# Mutating an antibody against ribosomal protein uL23

The target is large ribosomal subunit protein uL23: MDAKINYPVISEKAVNMIETQNKITFIVTKDATKPEVKKAVEDRYKVKVEKVNMLRDMNGRKKAIVKLTKEFKASELASKIGMI

The starting antibody Fv, with each chain numbered sequentially: VH: EVQLQQSGTVLARPGASVKMSCEASGYDFTDIYFHWVKQRPGQGLEWIGAIKLESGDTSYIQKFKGKAKLTAVTSTTSVYMELSSLTNEDSAVYYCTLSIIINNPLYWGQGTLVTVSA VL: EIVLTQSPVTLSVTPGDSVSLSCRASRDVDSLLHWFQQTSHESPRLLIKYISRRASGIPSRFSGSGSGTDFTLSINSVETEDFGMYFCQQGLGLPLTFGGGTKLEIK

Modelled complex:
């Protein structure tokens, strides 16, 4: 189930969103859907997701911008999974 | 704090098999990944393979297919590596590492020394 | 397979010197480039993650930089405990690969 999430995005913009918008950005598989990403993040990291936005980067990789609910700090999750 | 405890030094004869262990603690995520890395004396680090704790799914570099076998026990958060048909080329330190994202092995065990001699 | 090439192989310095260690990747690794220190007979210790982010407890004299395929670990004012091996590692794809290492030794 969680094979949809490949690795995190560590750009300055993505890292800034962790603290300012409670969002973590992942590279996901081309076939990943918003519900699948939400479920994978919630199950794997024991958090609740408010929303997922999808987009493609300039290299054609699919990004998922995952906003956590207010009860969960993205900065704490990012630290625990080794992003920051 | 994530901690990895590996099993102790192994002395083995050529042709034998060895099974070593790695136990993880100090994390609270499901479905984490373990990697095994070989280091011969005076040499660099060589990736052997990985196992996903919850599913038992494995991946190996071609060189170690049929040589290494990875297994996992979810209840104790432990993984095992068995090396078969040992030769002196298998004498090395074997590290287990833990990654929360499959390709990001940031936590390392203390290593298991395997010595193969006649 | 992503090849990481480190240079120099050996770097001899006096404590207090500042040094730079190079790691080149055979392709872009999408910022998934990490640096490890290994002293004799110990496991690798994470120094820098994601090119430039110091791991917890790592002194500020260690810094990382780079982009694309070229990466640098810098040590400002080398201390005696810094001598040992340094490896870069890519986390973009399996098999995970490591550079061949740079030995930092006392002159």
């Amino acid at each position: 189930m969680d094979a949809k999430i490949n690795y995190p995005v560590i750009s300055e913009k993505a890292v800034n969103m962790i603290e300012t918008q409670n969002k973590i950005t992942f590279i996901v598989t081309k076939d990943a859907t918003k519900p699948e990403v939400k479920k994978a993040v919630e199950d794997r990291y024991k958090v609740k997701v408010e929303k997922v936005n999808m987009l493609r980067d300039m290299n054609g990789r699919k990004k998922a911008i995952v906003k956590l609910t207010k009860e969960f700090k993205a900065s704490e999750l990012a630290s625990k999974i080794g992003m920051i | 704090e994530v901690q990895l405890q590996q099993s102790g030094t192994v002395l083995a004869r050529p042709g034998a098999s060895v099974k070593m262990s790695c136990e993880a603690s100090g994390y609270d995520f499901t479905d984490i990944y373990f990697h095994w890395v070989k280091q011969r004396p005076g040499q660099g680090l060589e990736w052997i393979g990985a196992i996903k704790l919850e599913s038992g799914d494995t991946s190996y570099i071609q060189k170690f297919k049929g040589k290494a076998k990875l297994t996992a026990v979810t209840s104790t958060t432990s993984v095992y590596m068995e090396l078969s048909s040992l030769t002196n080329e298998d004498s090395a330190v074997y590290y287990c590492t833990l990654s929360i994202i499959i390709n990001n092995p940031l936590y390392w065990g203390q290593g298991t020394l395997v010595t193969v001699s006649a | 397979e992503i090849v990481l090439t480190q240079s120099p192989v050996t770097l001899s310095v006096t404590p207090g010197d500042s040094v730079s260690l190079s790691c080149r990747a055979s392709r872009d690794v999408d910022s998934l480039l990490h640096w490890f220190q290994q002293t004799s007979h110990e496991s690798p210790r994470l120094l820098i993650k994601y090119i430039s982010r110091r791991a917890s407890g790592i002194p500020s004299r260690f810094s990382g930089s780079g982009s694309g395929t070229d990466f640098t670990l810098s040590i400002n004012s080398v201390e005696t405990e810094d001598f040992g091996m340094y490896f870069c590692q890519q986390g973009l794809g399996l098999p995970l690969t490591f550079g061949g290492g740079t030995k930092l030794e006392i002159k």

All structures and changes in binding described here were predicted by computer, not measured.

## Trial 1: light Arg53Phe and Leu92Asp

Changing light arginine 53 to phenylalanine and light leucine 92 to aspartate sent computed binding far down. Arg53, in CDR-L2, had rested against the target's Ile10 and Val15, and Leu92, in CDR-L3, against its Tyr7. A charge may be a poor substitute for leucine beside that ring, but the variant could not be placed reliably on the target. The starting design stayed.

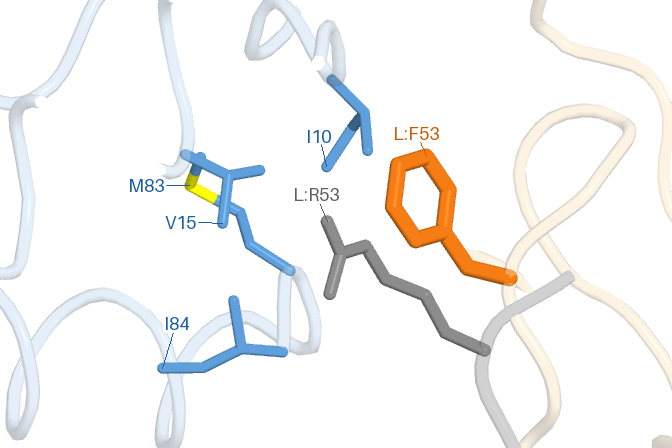
Light Arg53Phe near target Ile10 and Val15, with the old side chain gray, the new one orange and target residues blue. Each close-up shows one of several predicted models, with close polar atoms joined by dashes; the discussion ignores those that don't recur across predictions.

## Trial 2: heavy Ile101Arg and light Leu92Phe

With heavy isoleucine 101 changed to arginine and light leucine 92 to phenylalanine, the antibody was predicted to bind much worse. Ile101, in CDR-H3, had nestled among the target's Tyr7, Pro8 and Ile81, a nonpolar setting that probably disfavors a charge. No dependable complex emerged, and neither mutation was kept.

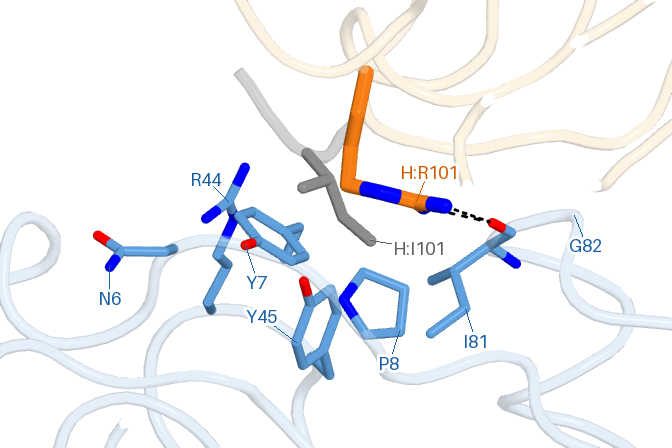
Heavy Ile101Arg beside target Tyr7, Pro8 and Ile81.

## Trial 3: light Arg53Glu and Leu92Tyr

Light arginine 53 to glutamate, paired with light leucine 92 to tyrosine, came out far behind in the prediction. The pair reversed a charge beside target Ile10 and Val15 and enlarged the side chain that had met target Tyr7. With the binding position uncertain, the loss could not be assigned to either.

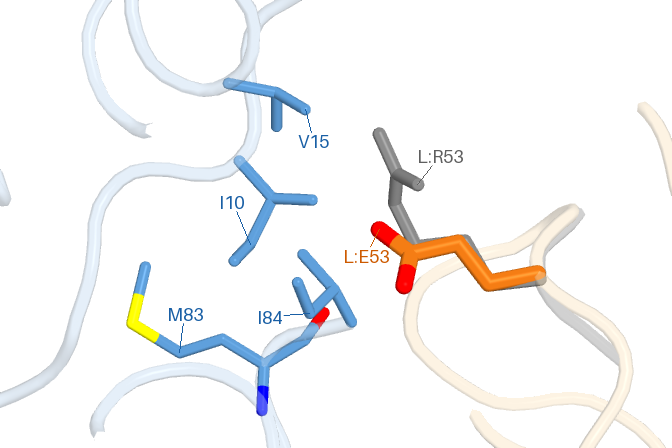
Light Arg53Glu near target Ile10 and Val15, with the variant laid onto the earlier design's pose.

## Trial 4: light Leu32Tyr and Lys49Leu

Mutating light leucine 32 to tyrosine and light lysine 49 to leucine was predicted to diminish binding sharply. Leu32, in CDR-L1, had touched target Tyr7, while the framework residue Lys49 had hydrogen-bonded to the backbone of target Ile84. A leucine side chain cannot make that bond, which may have mattered, though the new contacts could not be determined.

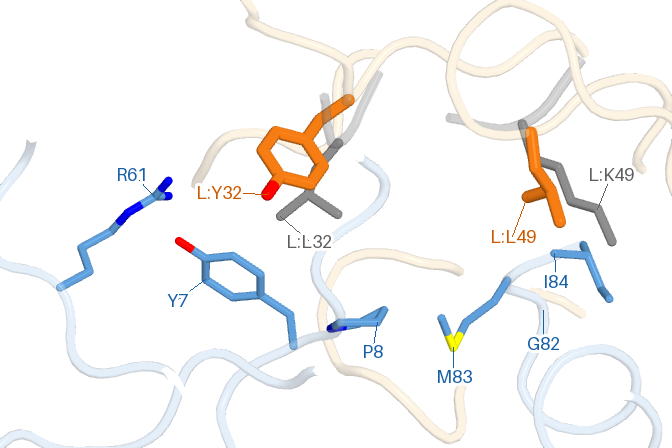
Light Lys49Leu and Leu32Tyr with target Tyr7, Gly82 and Ile84.

## Trial 5: heavy Phe29Trp and light Leu32Tyr

The variant carrying heavy phenylalanine 29 to tryptophan and light leucine 32 to tyrosine was expected to be a much weaker binder. Phe29, in CDR-H1, had fitted against the target's helical residues Tyr45, Leu77, Lys80 and Ile81. Both replacements were bulkier, so crowding is plausible, but there was no trustworthy structure to confirm it. The starting design remained the best design so far.

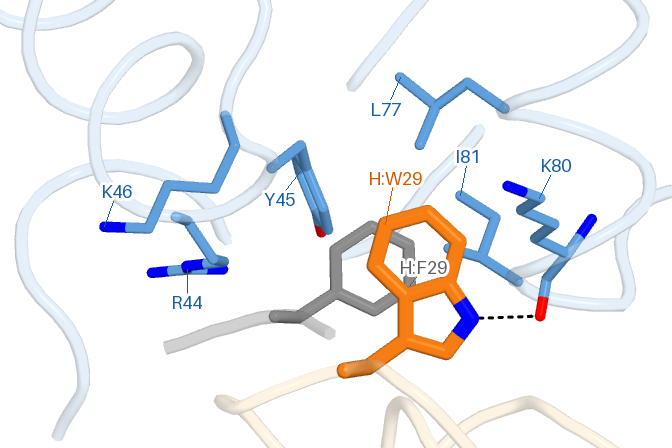
Heavy Phe29Trp among target Tyr45, Leu77, Lys80 and Ile81.

## Trial 6: heavy Ile101Asn and Leu106Ile

Computed binding went down steeply after heavy isoleucine 101 was changed to asparagine and heavy leucine 106 to isoleucine. Leu106 had lain against target Gly82, and its replacement only shifted a branch. Asparagine, a polar stand-in for the isoleucine at target Tyr7, Pro8 and Ile81, seems the likelier cause, although the modelled complex was too uncertain to tell.

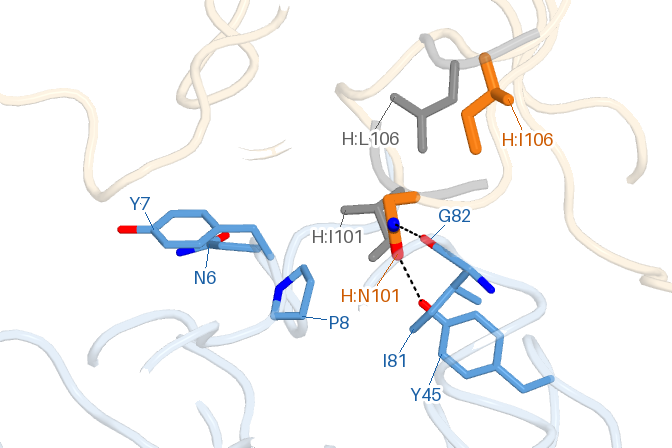
Heavy Ile101Asn and Leu106Ile near target Tyr7, Pro8, Ile81 and Gly82.

## Trial 7: heavy Ile101Met and Ile102Leu

Heavy isoleucine 101 to methionine, together with heavy isoleucine 102 to leucine, was predicted to boost binding. Met101 kept the contacts with target Tyr7 and Pro8 and reached Phe26, while losing Ile81. Methionine's longer, flexible side chain may follow this nonpolar surface more easily. Ile102 had only grazed target Asn6, and Leu102 made no lasting contact. The two effects were not separated, and both mutations were carried forward.

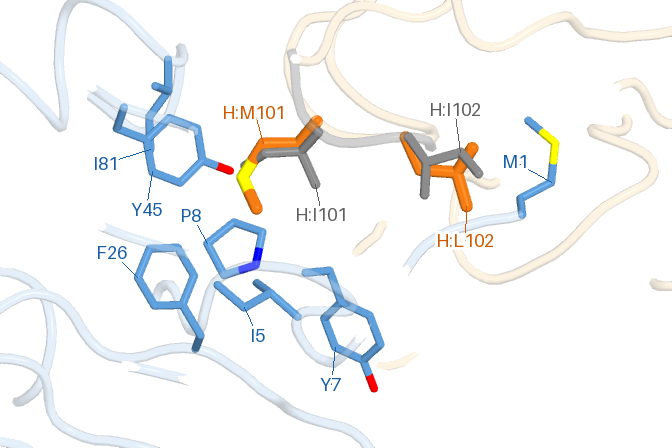
Heavy Ile101Met and Ile102Leu with target Tyr7, Pro8, Phe26 and Ile81.

## Trial 8: heavy Ile32Leu and light Leu32Val

Changing heavy isoleucine 32 to leucine and light leucine 32 to valine put the design ahead in the prediction. Heavy position 32 had no consistent target contact before or after, and light Val32 still touched Tyr7.

The differences lay elsewhere. Heavy Leu102 now met target Met1 and Ala3, light Asp28 formed a salt bridge with target Arg61, and light Arg53 lost target Val15. The antibody may have settled into a slightly different position. This became the best design so far.

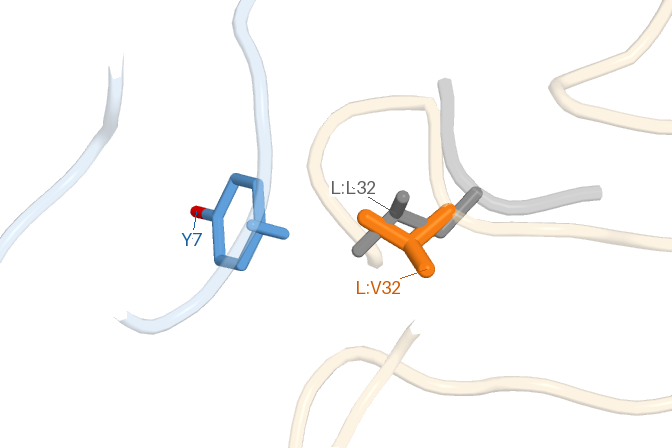
Light Leu32Val next to target Tyr7.

## Trial 9: heavy Met101Phe and Leu102Ile

The antibody was predicted to bind worse with heavy methionine 101 changed to phenylalanine and heavy leucine 102 back to isoleucine. Met101 had by now been touching target Ile81 as well as Tyr7, Pro8 and Phe26. Phe101 kept them all and added Ile5, while Ile102 held target Met1 but lost Ala3. A rigid ring may fit less comfortably despite its wider reach, or the reversion may have been the cost. Met101 and Leu102 stayed.

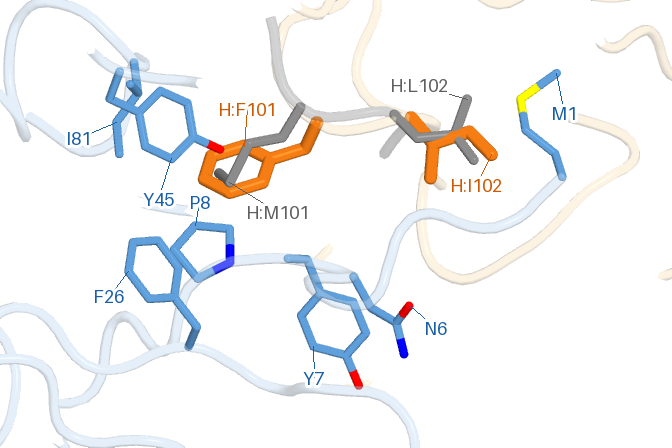
Heavy Met101Phe and Leu102Ile near target Met1, Tyr7, Pro8, Phe26 and Ile81.

## Trial 10: heavy Tyr33His and light Tyr50Phe

Heavy tyrosine 33 to histidine and light tyrosine 50 to phenylalanine together lowered computed binding by a large margin. Tyr33 had leaned on target Met1, and Tyr50 on target Pro8 and Ile10. Both positions remained aromatic but lost a hydroxyl, and histidine is also smaller. The earlier contacts do not explain so large a drop, and the variant found no clear placement.

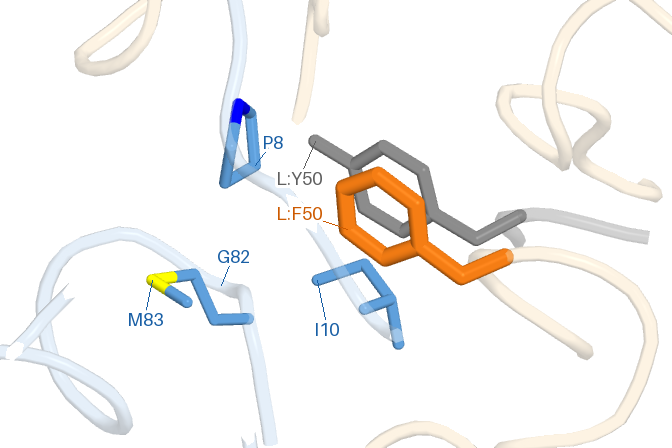
Light Tyr50Phe beside target Pro8 and Ile10.

## Trial 11: heavy Asn104Leu

On its own, heavy asparagine 104 to leucine was predicted to boost binding greatly. Asn104, in CDR-H3, had made no sustained contact, whereas Leu104 settled against target Gly82. Glycine has no side chain, so it probably leaves room for leucine to lie close to the backbone and bury nonpolar surface.

Elsewhere, heavy Tyr33 gained contact with target Arg44, heavy Leu102 lost target Ala3, and a backbone hydrogen bond between heavy Asp28 and target Lys46 disappeared. Leu104 joined the best design so far.

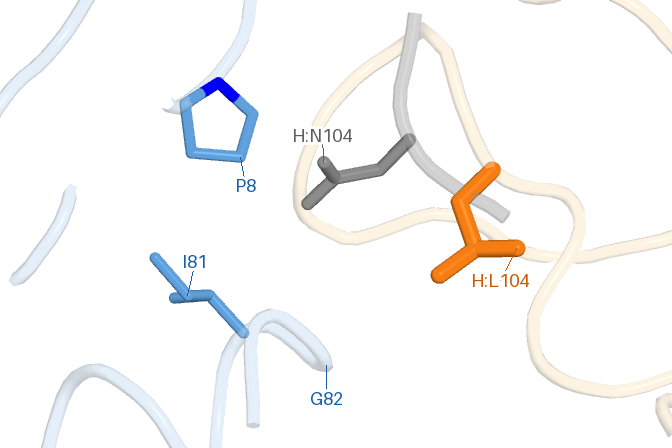
Heavy Asn104Leu with target Pro8, Ile81 and Gly82.

## Trial 12: heavy Ile100Pro and Asn103Leu

Changing heavy isoleucine 100 to proline and heavy asparagine 103 to leucine gave what was expected to be a far weaker binder. Ile100 had made a backbone hydrogen bond to target Arg44 and pressed against Tyr45 and Ile81. Pro100 bonded to Tyr45 instead and kept only the packing with Ile81. Position 103 moved from target Tyr7 to Asn6. Proline restricts the backbone and may have reshaped the loop, though either mutation could have contributed. Both were dropped.

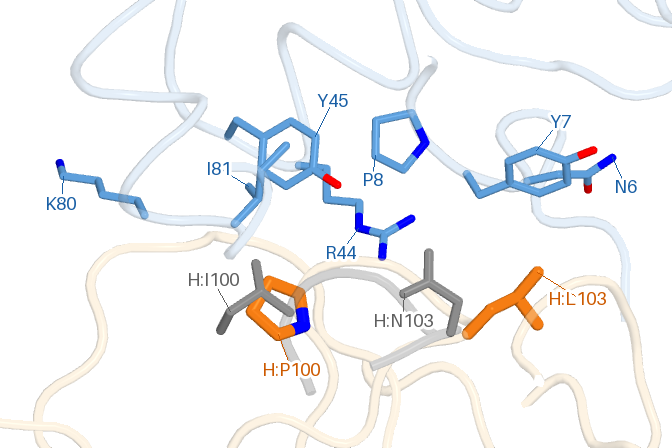
Heavy Ile100Pro and Asn103Leu near target Asn6, Tyr7, Arg44, Tyr45 and Ile81.

## Trial 13: heavy Ala50Leu and light Asp30Ser

Heavy alanine 50 to leucine, combined with light aspartate 30 to serine, fell well behind in the prediction. Heavy position 50, in CDR-H2, merely brushed target Met1 either way. Light Asp30 had hydrogen-bonded to target Tyr7 and formed a salt bridge with Arg61, despite lying near the like-charged Asp57.

Ser30 hydrogen-bonded to both Tyr7 and Arg61, but its salt bridge was gone, as was the one from light Asp28. Heavy Thr30 gained a hydrogen bond to the backbone of target Asp43. The lost charge pairing probably outweighed the new bonds, although Leu50 cannot be ruled out.

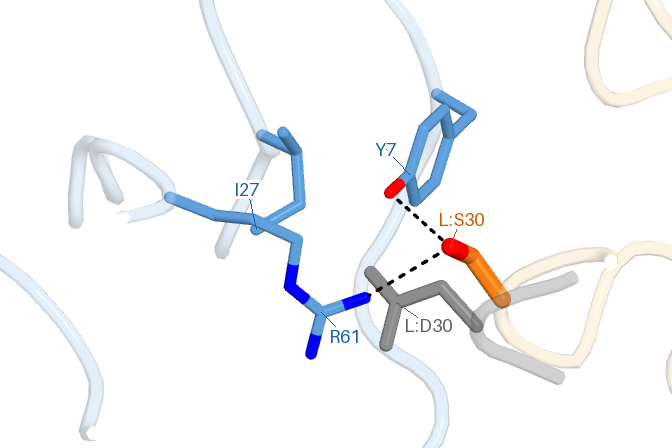
Light Asp30Ser beside target Tyr7 and Arg61.

## Trial 14: heavy Met101Arg

Computed binding plunged when heavy methionine 101 alone was changed to arginine. Met101 had sat among target Tyr7, Pro8, Phe26 and Ile81, and the variant yielded no credible complex. Arginine is also long and flexible, so its bulky, charged tip was the likely problem among these nonpolar neighbors.

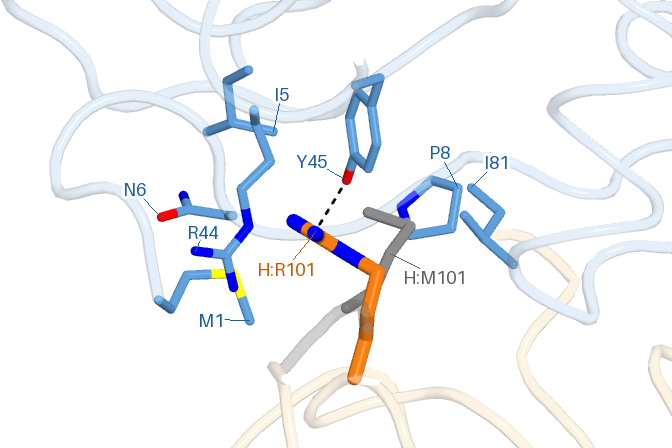
Heavy Met101Arg near target Pro8, Tyr45 and Ile81.

## Trial 15: heavy Ile100Asp and light Asp30Trp

A design with heavy isoleucine 100 to aspartate and light aspartate 30 to tryptophan was predicted to bind far worse. One mutation put a charge where isoleucine had covered target Tyr45 and Ile81, and the other removed the acid paired with target Arg61. Either could be costly, and the variant's position on the target was left unresolved.

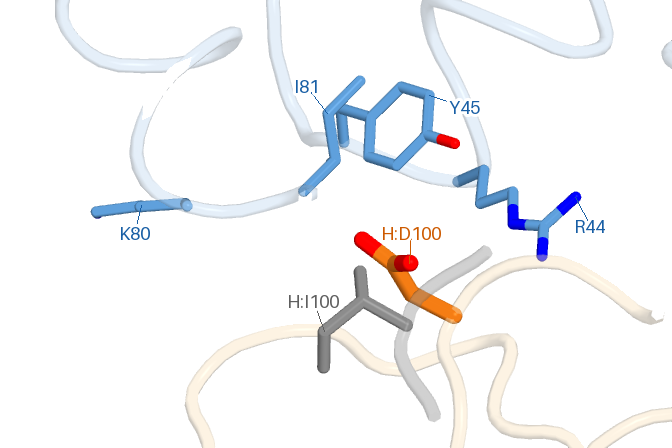
Heavy Ile100Asp with target Arg44, Tyr45 and Ile81.

## Trial 16: heavy Met101Ala

Trimming heavy methionine 101 to alanine was predicted to diminish binding severely. No reliable structure resulted, but a methyl group could hardly span target Tyr7, Pro8, Phe26 and Ile81 as methionine had. Being nonpolar was apparently not enough here without the size to fill the space.

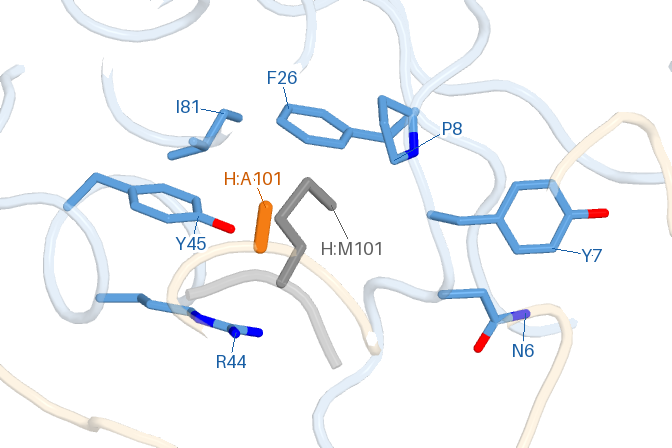
Heavy Met101Ala among target Tyr7, Pro8, Phe26 and Ile81.

## The final design

The overall best came from trial 11 and was predicted to bind far better than the starting design, with a confidently modelled interface. It carried heavy Ile32Leu, Ile101Met, Ile102Leu and Asn104Leu, plus light Leu32Val.

Its sequence: VH: EVQLQQSGTVLARPGASVKMSCEASGYDFTDLYFHWVKQRPGQGLEWIGAIKLESGDTSYIQKFKGKAKLTAVTSTTSVYMELSSLTNEDSAVYYCTLSIMLNLPLYWGQGTLVTVSA VL: EIVLTQSPVTLSVTPGDSVSLSCRASRDVDSVLHWFQQTSHESPRLLIKYISRRASGIPSRFSGSGSGTDFTLSINSVETEDFGMYFCQQGLGLPLTFGGGTKLEIK

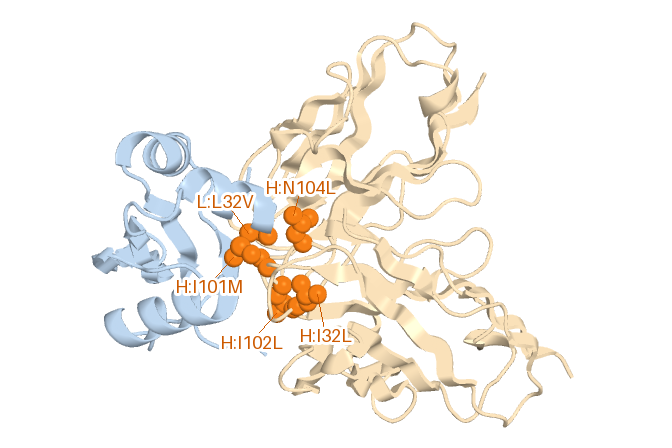
The whole final complex, with the target pale blue, the binder pale orange and side chains that differ from the start as orange spheres.

## What uL23 wants from a binder

The predictions favor nonpolar side chains along CDR-H3. The clearest evidence came from single mutations: methionine at heavy 101, among target Tyr7, Pro8, Phe26 and Ile81, far outperformed arginine and alanine, and leucine at heavy 104, against target Gly82, far outperformed asparagine.

The other preferences rest on paired mutations and are less certain. Heavy Phe29 and Ile100 covered target Tyr45 and Ile81, light Val32 and Leu92 flanked Tyr7, and light Tyr50 lay over Pro8, Ile10 and Met83. Around these, the predictions favor keeping acids at light 28 and 30 for target Arg61, and light Lys49 for the backbone of Gly82 and Ile84. In the final model, heavy Asp28 and Asp31 also paired with target Lys80 and Arg44.

The predictions argue against a charge or a very small side chain at heavy 101. More tentatively, they disfavor proline or aspartate at heavy 100, larger rings at heavy 29, aromatic residues at light 32 and 92, and removing the negative charge that faces target Arg61.